Designing a minibinder against a Bacillota cell surface protein

The target is a cell surface protein from Bacillota, possibly just one domain of it.

Target sequence: MDWKGSTSYQTQFNSAVSTWNNYKSGVIRKDAWNTINDVTISDYNEVSSTAGVTSSAGTIKFNTYQMDNFTSAQKRNVCTHELGHALGLAHNAKGDVMYAYVSSVTSLSANDKASYDASYKRY

The starting binder, 75 residues long: QRYTVRVRIRRERVIEIERRSLALLAELKRSHPERARGMEYSTHHEVNPPVMEFVVEFRNEAGAREFARAAARVQ

Backbone model:
């Protein structure tokens, strides 16, 4: 999966890429060899409870209205979570990176790893 | 033209209803692929609302109506 674009949370996004790649190396790369699975990241500003949105069309968008108030761990949680969606993972339980609600969790749980293993087999 | 379906999910049912909604979309793609052509869905990572949304955009009105009816039955 190749990514492109930019975000105000680039440091946390880069850490999130490393988190996924430390589990399965070489999968997430910045815009080197374009494929049909490319994802584009960007920011937006909307007064809502949403921190991040991933579309099946290949976009990740970070809501600065919410994210600007977050701790570094919460920013990393959102970045790691949205990358998980881009990798094909769905929402999971509390304590997982893929939990539907923002938390300070920044490392992959057993559930996150199992979900990624299942998604990776399809690619 | 796009037809938007919003599935509203209570916090405690997120895993269940999201998975059912994805399964309904997969079934629609199998049974009526023309109706699902070009449809896209979005997932939201939320701060703290008691209700979140699973949002699907269809290019075909019949596909949107079929999904909306099926999704309402699993609520």
């Amino acid at each position: 999966m190749d990514w492109k674009g930019s975000t105000s949370y680039q440091t946390q996004f880069n850490s999130a890429v490393s988190t996924w790649n430390n589990y399965k190396s070489g999968v997430i790369r910045k815009d080197a060899w374009n494929t049909i699975n490319d994802v584009t990241i960007s920011d937006y500003n909307e007064v809502s409870s949403t921190a991040g949105v991933t579309s099946s069309a290949g976009t990740i968008k970070f809501n600065t209205y919410q994210m600007d108030n977050f701790t570094s761990a919460q920013k990393r949680n959102v970045c790691t979570h949205e990358l998980g969606h881009a990798l094909g993972l769905a929402h999971n339980a509390k304590g997982d990176v893929m939990y539907a609600y923002v938390s300070s969790v920044t490392s992959l749980s057993a559930n996150d790893k199992a979900s990624y293993d299942a998604s990776y087999k399809r690619y | 033209q796009r037809y938007t379906v919003r599935v509203r999910i209570r916090r405690e049912r997120v895993i269940e209803i999201e998975r059912r909604s994805l399964a309904l979309l997969a079934e629609l793609k199998r049974s009526h692929p023309e109706r699902a052509r070009g449809m896209e869905y979005s997932t939201h990572h939320e701060v703290n609302p008691p209700v979140m949304e699973f949002v699907v955009e269809f290019r075909n009105e019949a596909g949107a109506r079929e999904f909306a009816r099926a999704a309402a039955r699993v609520q």

The site includes a target strand, A51 to S55, a helical surface bearing H81, E82 and H85, and loops around T50, H91 and Y101. The binder's second strand pairs with the target strand, while its first helix lies near the target's H91.

All structures and effects here are computational predictions, judged at the interface, and none is measured. Each candidate is built on and compared with the current lead, the best design so far.

The binder's H44, in the second strand, rests against the target's T50 and V53. What does H44Q do?

Prediction: Computed binding is about the same, and the change is not kept. Glutamine holds on to T50 but leaves V53, while the binder's M52 reaches the target's Y101. These shifts may offset each other.

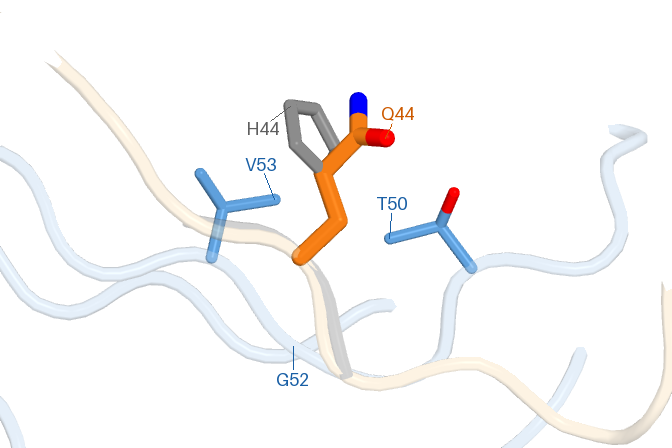
H44Q beside the target's T50, G52 and V53, with the old side chain gray, the new one orange and target residues blue. Only one of the repeated predictions is pictured each time, with dashes for its possible hydrogen bonds; the text follows the consensus of the predictions, so the two can differ.

In the first helix, E18 lies against the target's H91 and hydrogen-bonds to it, while R19 only grazes H91 and N92. What follows from E18K+R19F?

Prediction: The candidate is far less likely to bind, by the model, and is dropped. No reliable bound arrangement emerges, so there are no new contacts to read. Reversing the charge beside H91 is a plausible cause, but the phenylalanine could contribute.

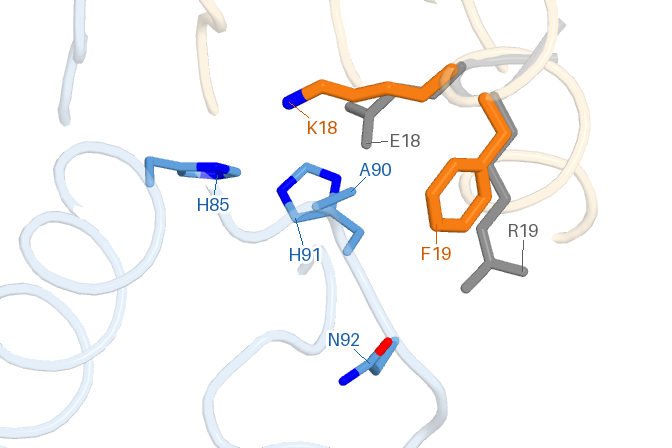
E18K+R19F with the target's H85, A90, H91 and N92.

Along the second strand, E40 touches the target's A57. E46 hydrogen-bonds to the target's S49 and T50, rests on Y101, and pairs its backbone with A100 and V102. How does E40D+E46K fare?

Prediction: Predicted affinity increases, and this becomes the current lead. The shorter aspartate bonds to the backbone of A57. Lysine gives up glutamate's side-chain hydrogen bonds but lies against S49 and Y101, and the binder's H44 now bonds to T50. Since the changes come together, neither can claim the gain.

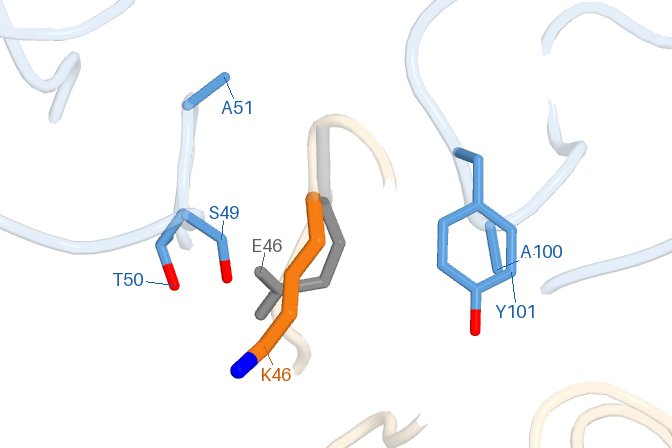
E46K with the target's S49, T50, A51, A100 and Y101.

The binder's S42, also in that strand, hardly reaches the target's V53, T54 and S55. What about S42F?

Prediction: Computed binding goes up, and F42 joins the current lead. The ring settles against V53 and S55, and the binder's D40 gains a bond to the target's S56 backbone. Phenylalanine probably covers a partly nonpolar surface that serine leaves open.

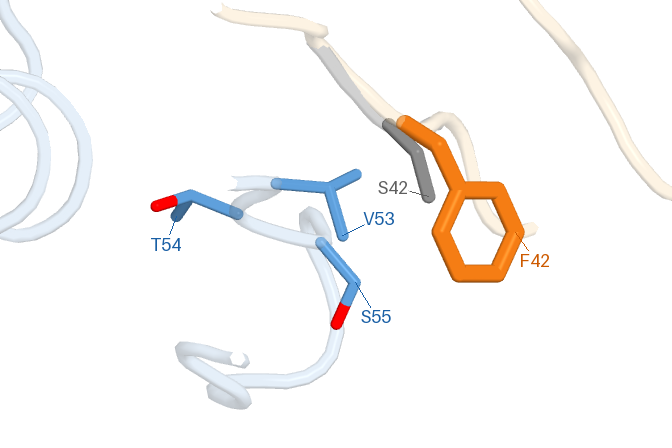
S42F with the target's V53, T54 and S55.

The helix residue E18 still leans on the target's H91 and hydrogen-bonds to it. What happens with E18I?

Prediction: Predicted affinity decreases, so E18 stays. Isoleucine scarcely meets H91 and has no polar group to offer it, which suggests that glutamate's reach and hydrogen bond are useful here.

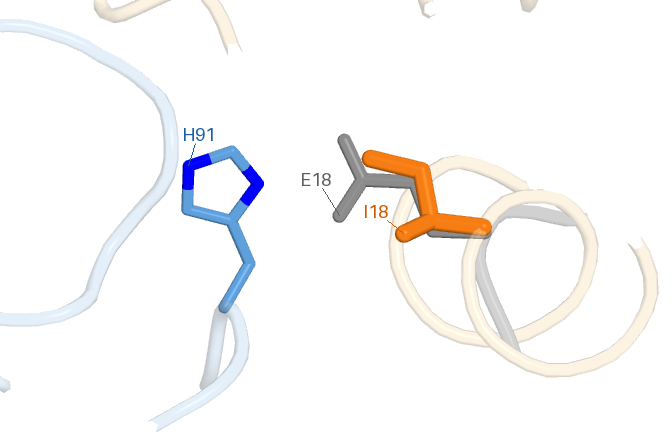
E18I with the target's H91.

The binder's K46 lies against the target's S49 and Y101, and N48, in the following loop, just brushes Y101. Where does K46L+N48T lead?

Prediction: Computed binding goes down sharply, and both changes are discarded. Leucine keeps the backbone pairing and touches T50 and Y101, while threonine remains peripheral. The binder's M52 loses the target's A100 and Y101, which may matter more than the contacts the helix gains. The pair leaves the blame unassigned.

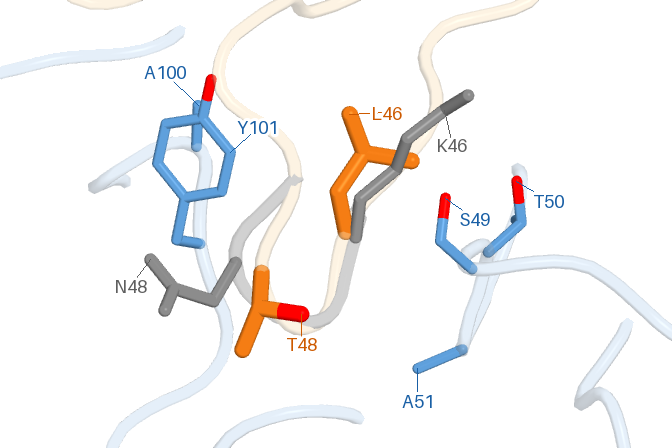
K46L+N48T with the target's S49, T50, A51, A100 and Y101.

The binder's T43 pairs its backbone with the target's T54 and touches H85 and H91. What is the effect of T43Y?

Prediction: By the model, the candidate is more likely to bind, and it takes over as the current lead. Tyrosine preserves those contacts and extends to A90. Its broad ring probably covers this histidine-lined surface better than threonine can.

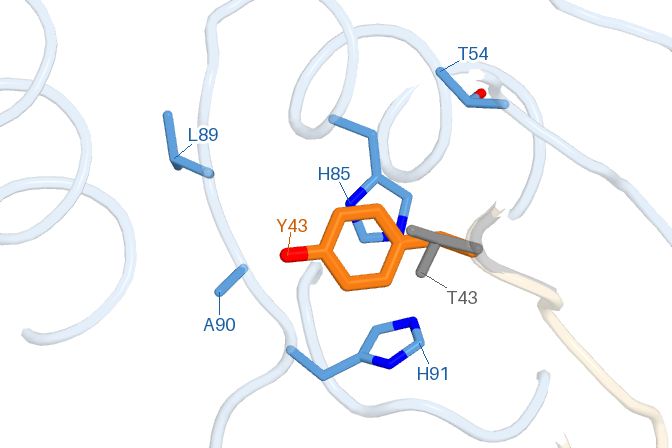
T43Y with the target's T54, H85, L89, A90 and H91.

The binder's H44 bonds to the target's T50 and touches V53. H45 pairs with the backbone of the target's A51 and G52, sits among N77, V78, H81, Y101 and V102, and hydrogen-bonds to E82. What comes of H44D+H45Q?

Prediction: Predicted affinity decreases, and both histidines stay. Aspartate loses V53 and the T50 bond. Glutamine finds hydrogen bonds to N77, H81 and nearby backbone but lets go of V78 and E82. New hydrogen bonds may not replace a well-fitted ring, although either change could be responsible.

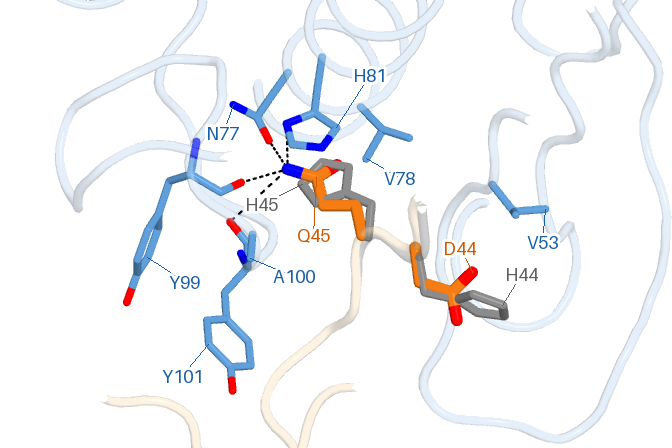
H44D+H45Q with the target's V53, N77, V78, H81, Y99, A100 and Y101.

In the current lead, D40 hydrogen-bonds to the target's S56 and A57. What does D40E, restoring the starting residue, do?

Prediction: Computed binding holds about level, and D40 remains. The longer glutamate bonds to S55 instead and still touches A57, apparently an even trade.

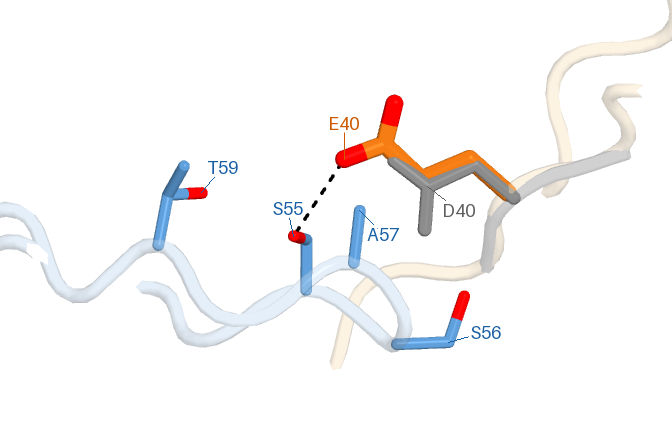
D40E with the target's S55, S56, A57 and T59.

And D40V, which puts a nonpolar side chain in place of the aspartate bonded to the target's S56 and A57?

Prediction: Predicted affinity is essentially unchanged, and the current lead stands. Valine simply rests on A57, so the hydrogen bonds from this position seem to add little.

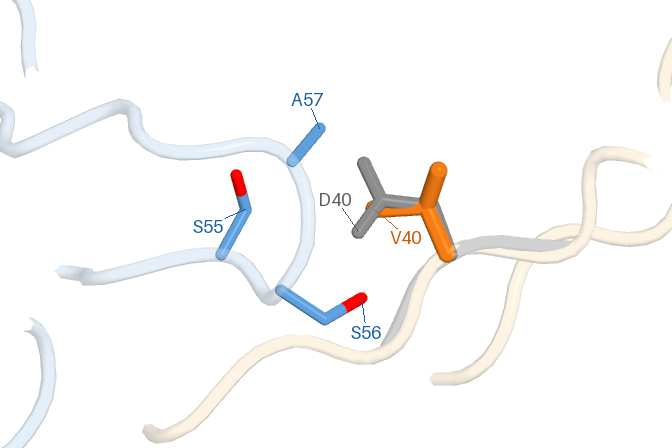
D40V with the target's S55, S56 and A57.

The binder's R19 skims the target's N92, while K46 now lies along S49, T50 and Y101. How does R19S+K46L compare?

Prediction: This candidate is less likely to bind, by the model, and is set aside. Serine makes no lasting contact. Leucine loses S49, and the binder's M52 again parts from the target's A100 and Y101. That repeated pattern casts suspicion on leucine.

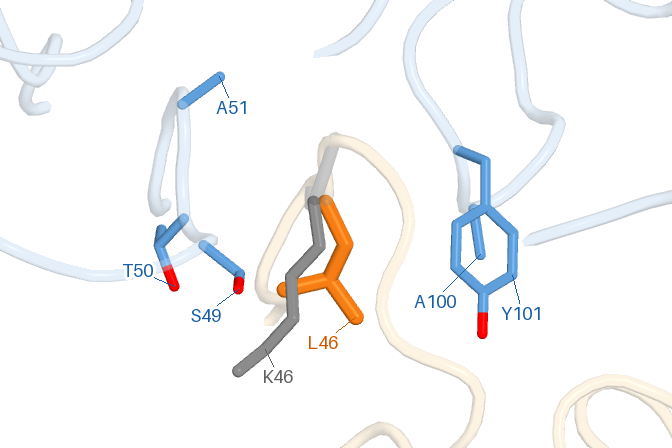
K46L with the target's S49, T50, A51, A100 and Y101.

The binder's F42 covers the target's V53 and S55. What happens when F42V makes it smaller?

Prediction: Computed binding goes down, so F42 is retained. Valine touches the same residues, but the binder's D40 loses its bond to the S56 backbone. With serine also behind phenylalanine, the area covered probably matters.

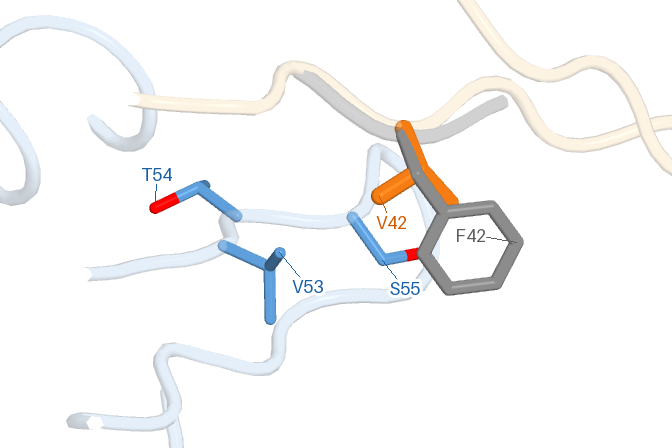
F42V with the target's V53, T54 and S55.

The helix residue R19 has only a glancing contact with the target's N92. What does R19N bring?

Prediction: The candidate is about as likely to bind, by the model, and is not adopted. Asparagine just grazes A90, as might be expected at the rim of the interface.

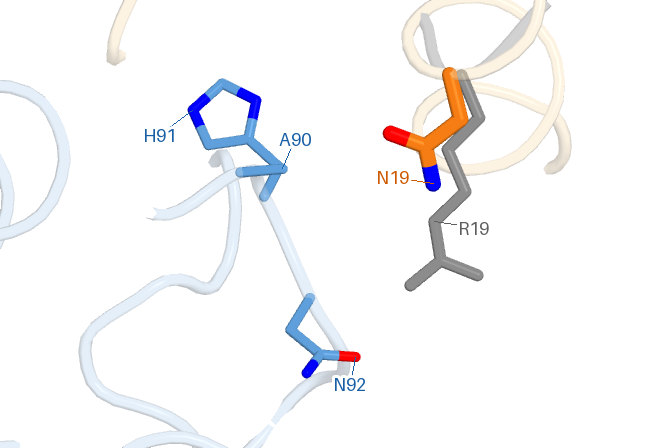
R19N with the target's A90, H91 and N92.

The binder's K46 runs alongside the target's S49, T50 and Y101. What about an aromatic ring there, K46F?

Prediction: Predicted affinity decreases steeply, and lysine stays. The backbone pairing with A100 and V102 survives, but the side-chain contacts vanish, and the binder's D40 loses its hydrogen bonds farther along the strand. A bulky ring may fit poorly here and disturb how the strand sits.

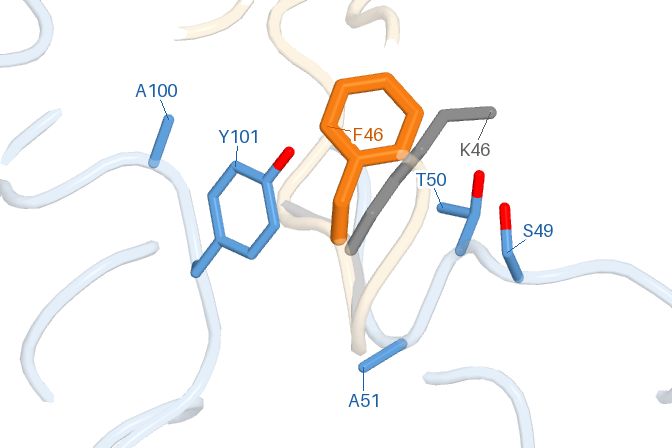
K46F with the target's S49, T50, A51, A100 and Y101.

What does R19S do alone, removing the arginine that brushes the target's N92?

Prediction: Computed binding hardly moves, and the current lead is unchanged. Serine has no stable contact with the target, seemingly at no cost. This points to leucine as the source of the loss in R19S+K46L.

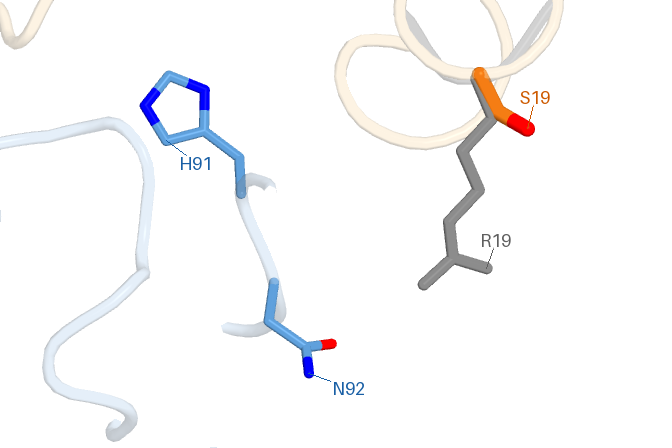
R19S with the target's H91 and N92.

The binder's E18 bonds to the target's H91, and F42 lies on V53 and S55. How does E18Y+F42Y turn out?

Prediction: By the model, binding becomes much less likely, and neither change is kept. Y18 touches H91 without a hydrogen bond. Y42 keeps V53 and S55, but the binder's D40 loses its bonds to S56 and A57. The result fits a preference for glutamate at 18, though the added hydroxyl at 42 may also cost something.

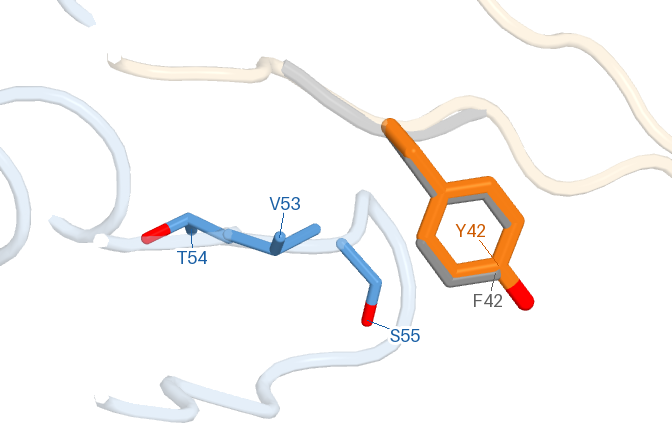
F42Y with the target's V53, T54 and S55.

The binder's K46 touches the target's S49, T50 and Y101. What if K46E restores the original negative charge?

Prediction: Predicted affinity stays about where it is, and K46 remains. Glutamate regains its bonds to S49 and T50, while the binder's H44 loses its own to T50. Charge seems unimportant here. Neither half of E40D+E46K matters much when reversed alone in this lead, so the contacts leave that earlier gain unexplained.

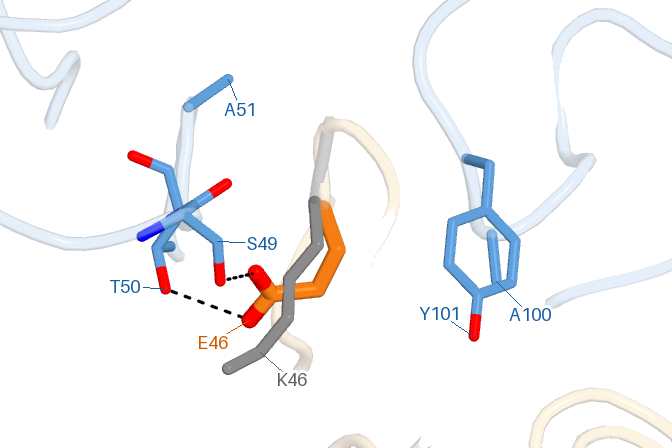
K46E with the target's S49, T50, A51, A100 and Y101.

And K46A, which trims the side chain lying on the target's S49, T50 and Y101 to a methyl group?

Prediction: Computed binding is much the same, and the change is not carried forward. Alanine keeps only the backbone pairing with A100 and V102. That pairing appears sufficient, so leucine and phenylalanine probably suffer from awkward nonpolar bulk more than from the absence of lysine.

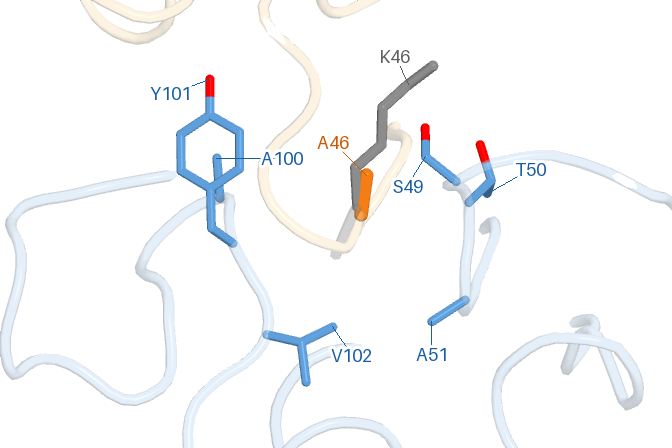
K46A with the target's S49, T50, A51, A100, Y101 and V102.

The best design overall carries E40D+S42F+T43Y+E46K. Its predicted affinity is far above that of the start, and the model is confident of its interface.

Final sequence: QRYTVRVRIRRERVIEIERRSLALLAELKRSHPERARGMDYFYHHKVNPPVMEFVVEFRNEAGAREFARAAARVQ

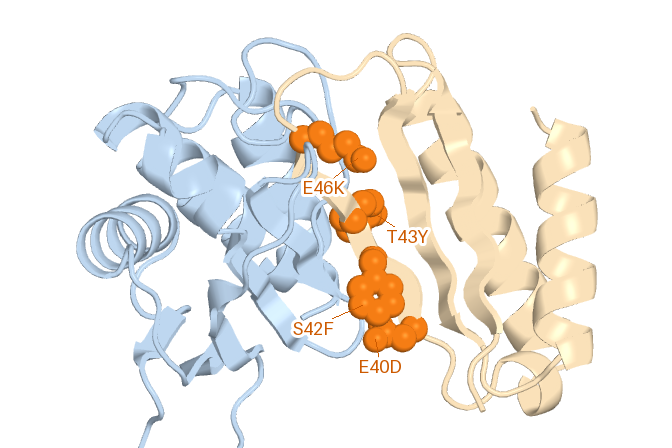
The whole final complex, with the target pale blue, the binder pale orange and the side chains that differ from the start as orange spheres.

What, then, does this target want? The predictions favor a binder strand whose backbone pairs with the target's through positions 41, 43, 45, 46 and 47. The clearest gains come from aromatic rings on that strand: phenylalanine at 42 over the target's V53 and S55, and tyrosine at 43 against H85, A90 and H91. They also favor keeping glutamate at 18 for the target's H91 and, less certainly, histidine at 45 beside H81 and E82.

Elsewhere there is latitude in the binder. Position 40 accepts aspartate, glutamate or valine, position 44 histidine or glutamine, position 19 arginine, asparagine or serine, and position 46 lysine, glutamate or alanine. The predictions argue against leucine or phenylalanine at 46, a small side chain at 42, giving up the glutamate at 18, and replacing the histidines at 44 and 45 together.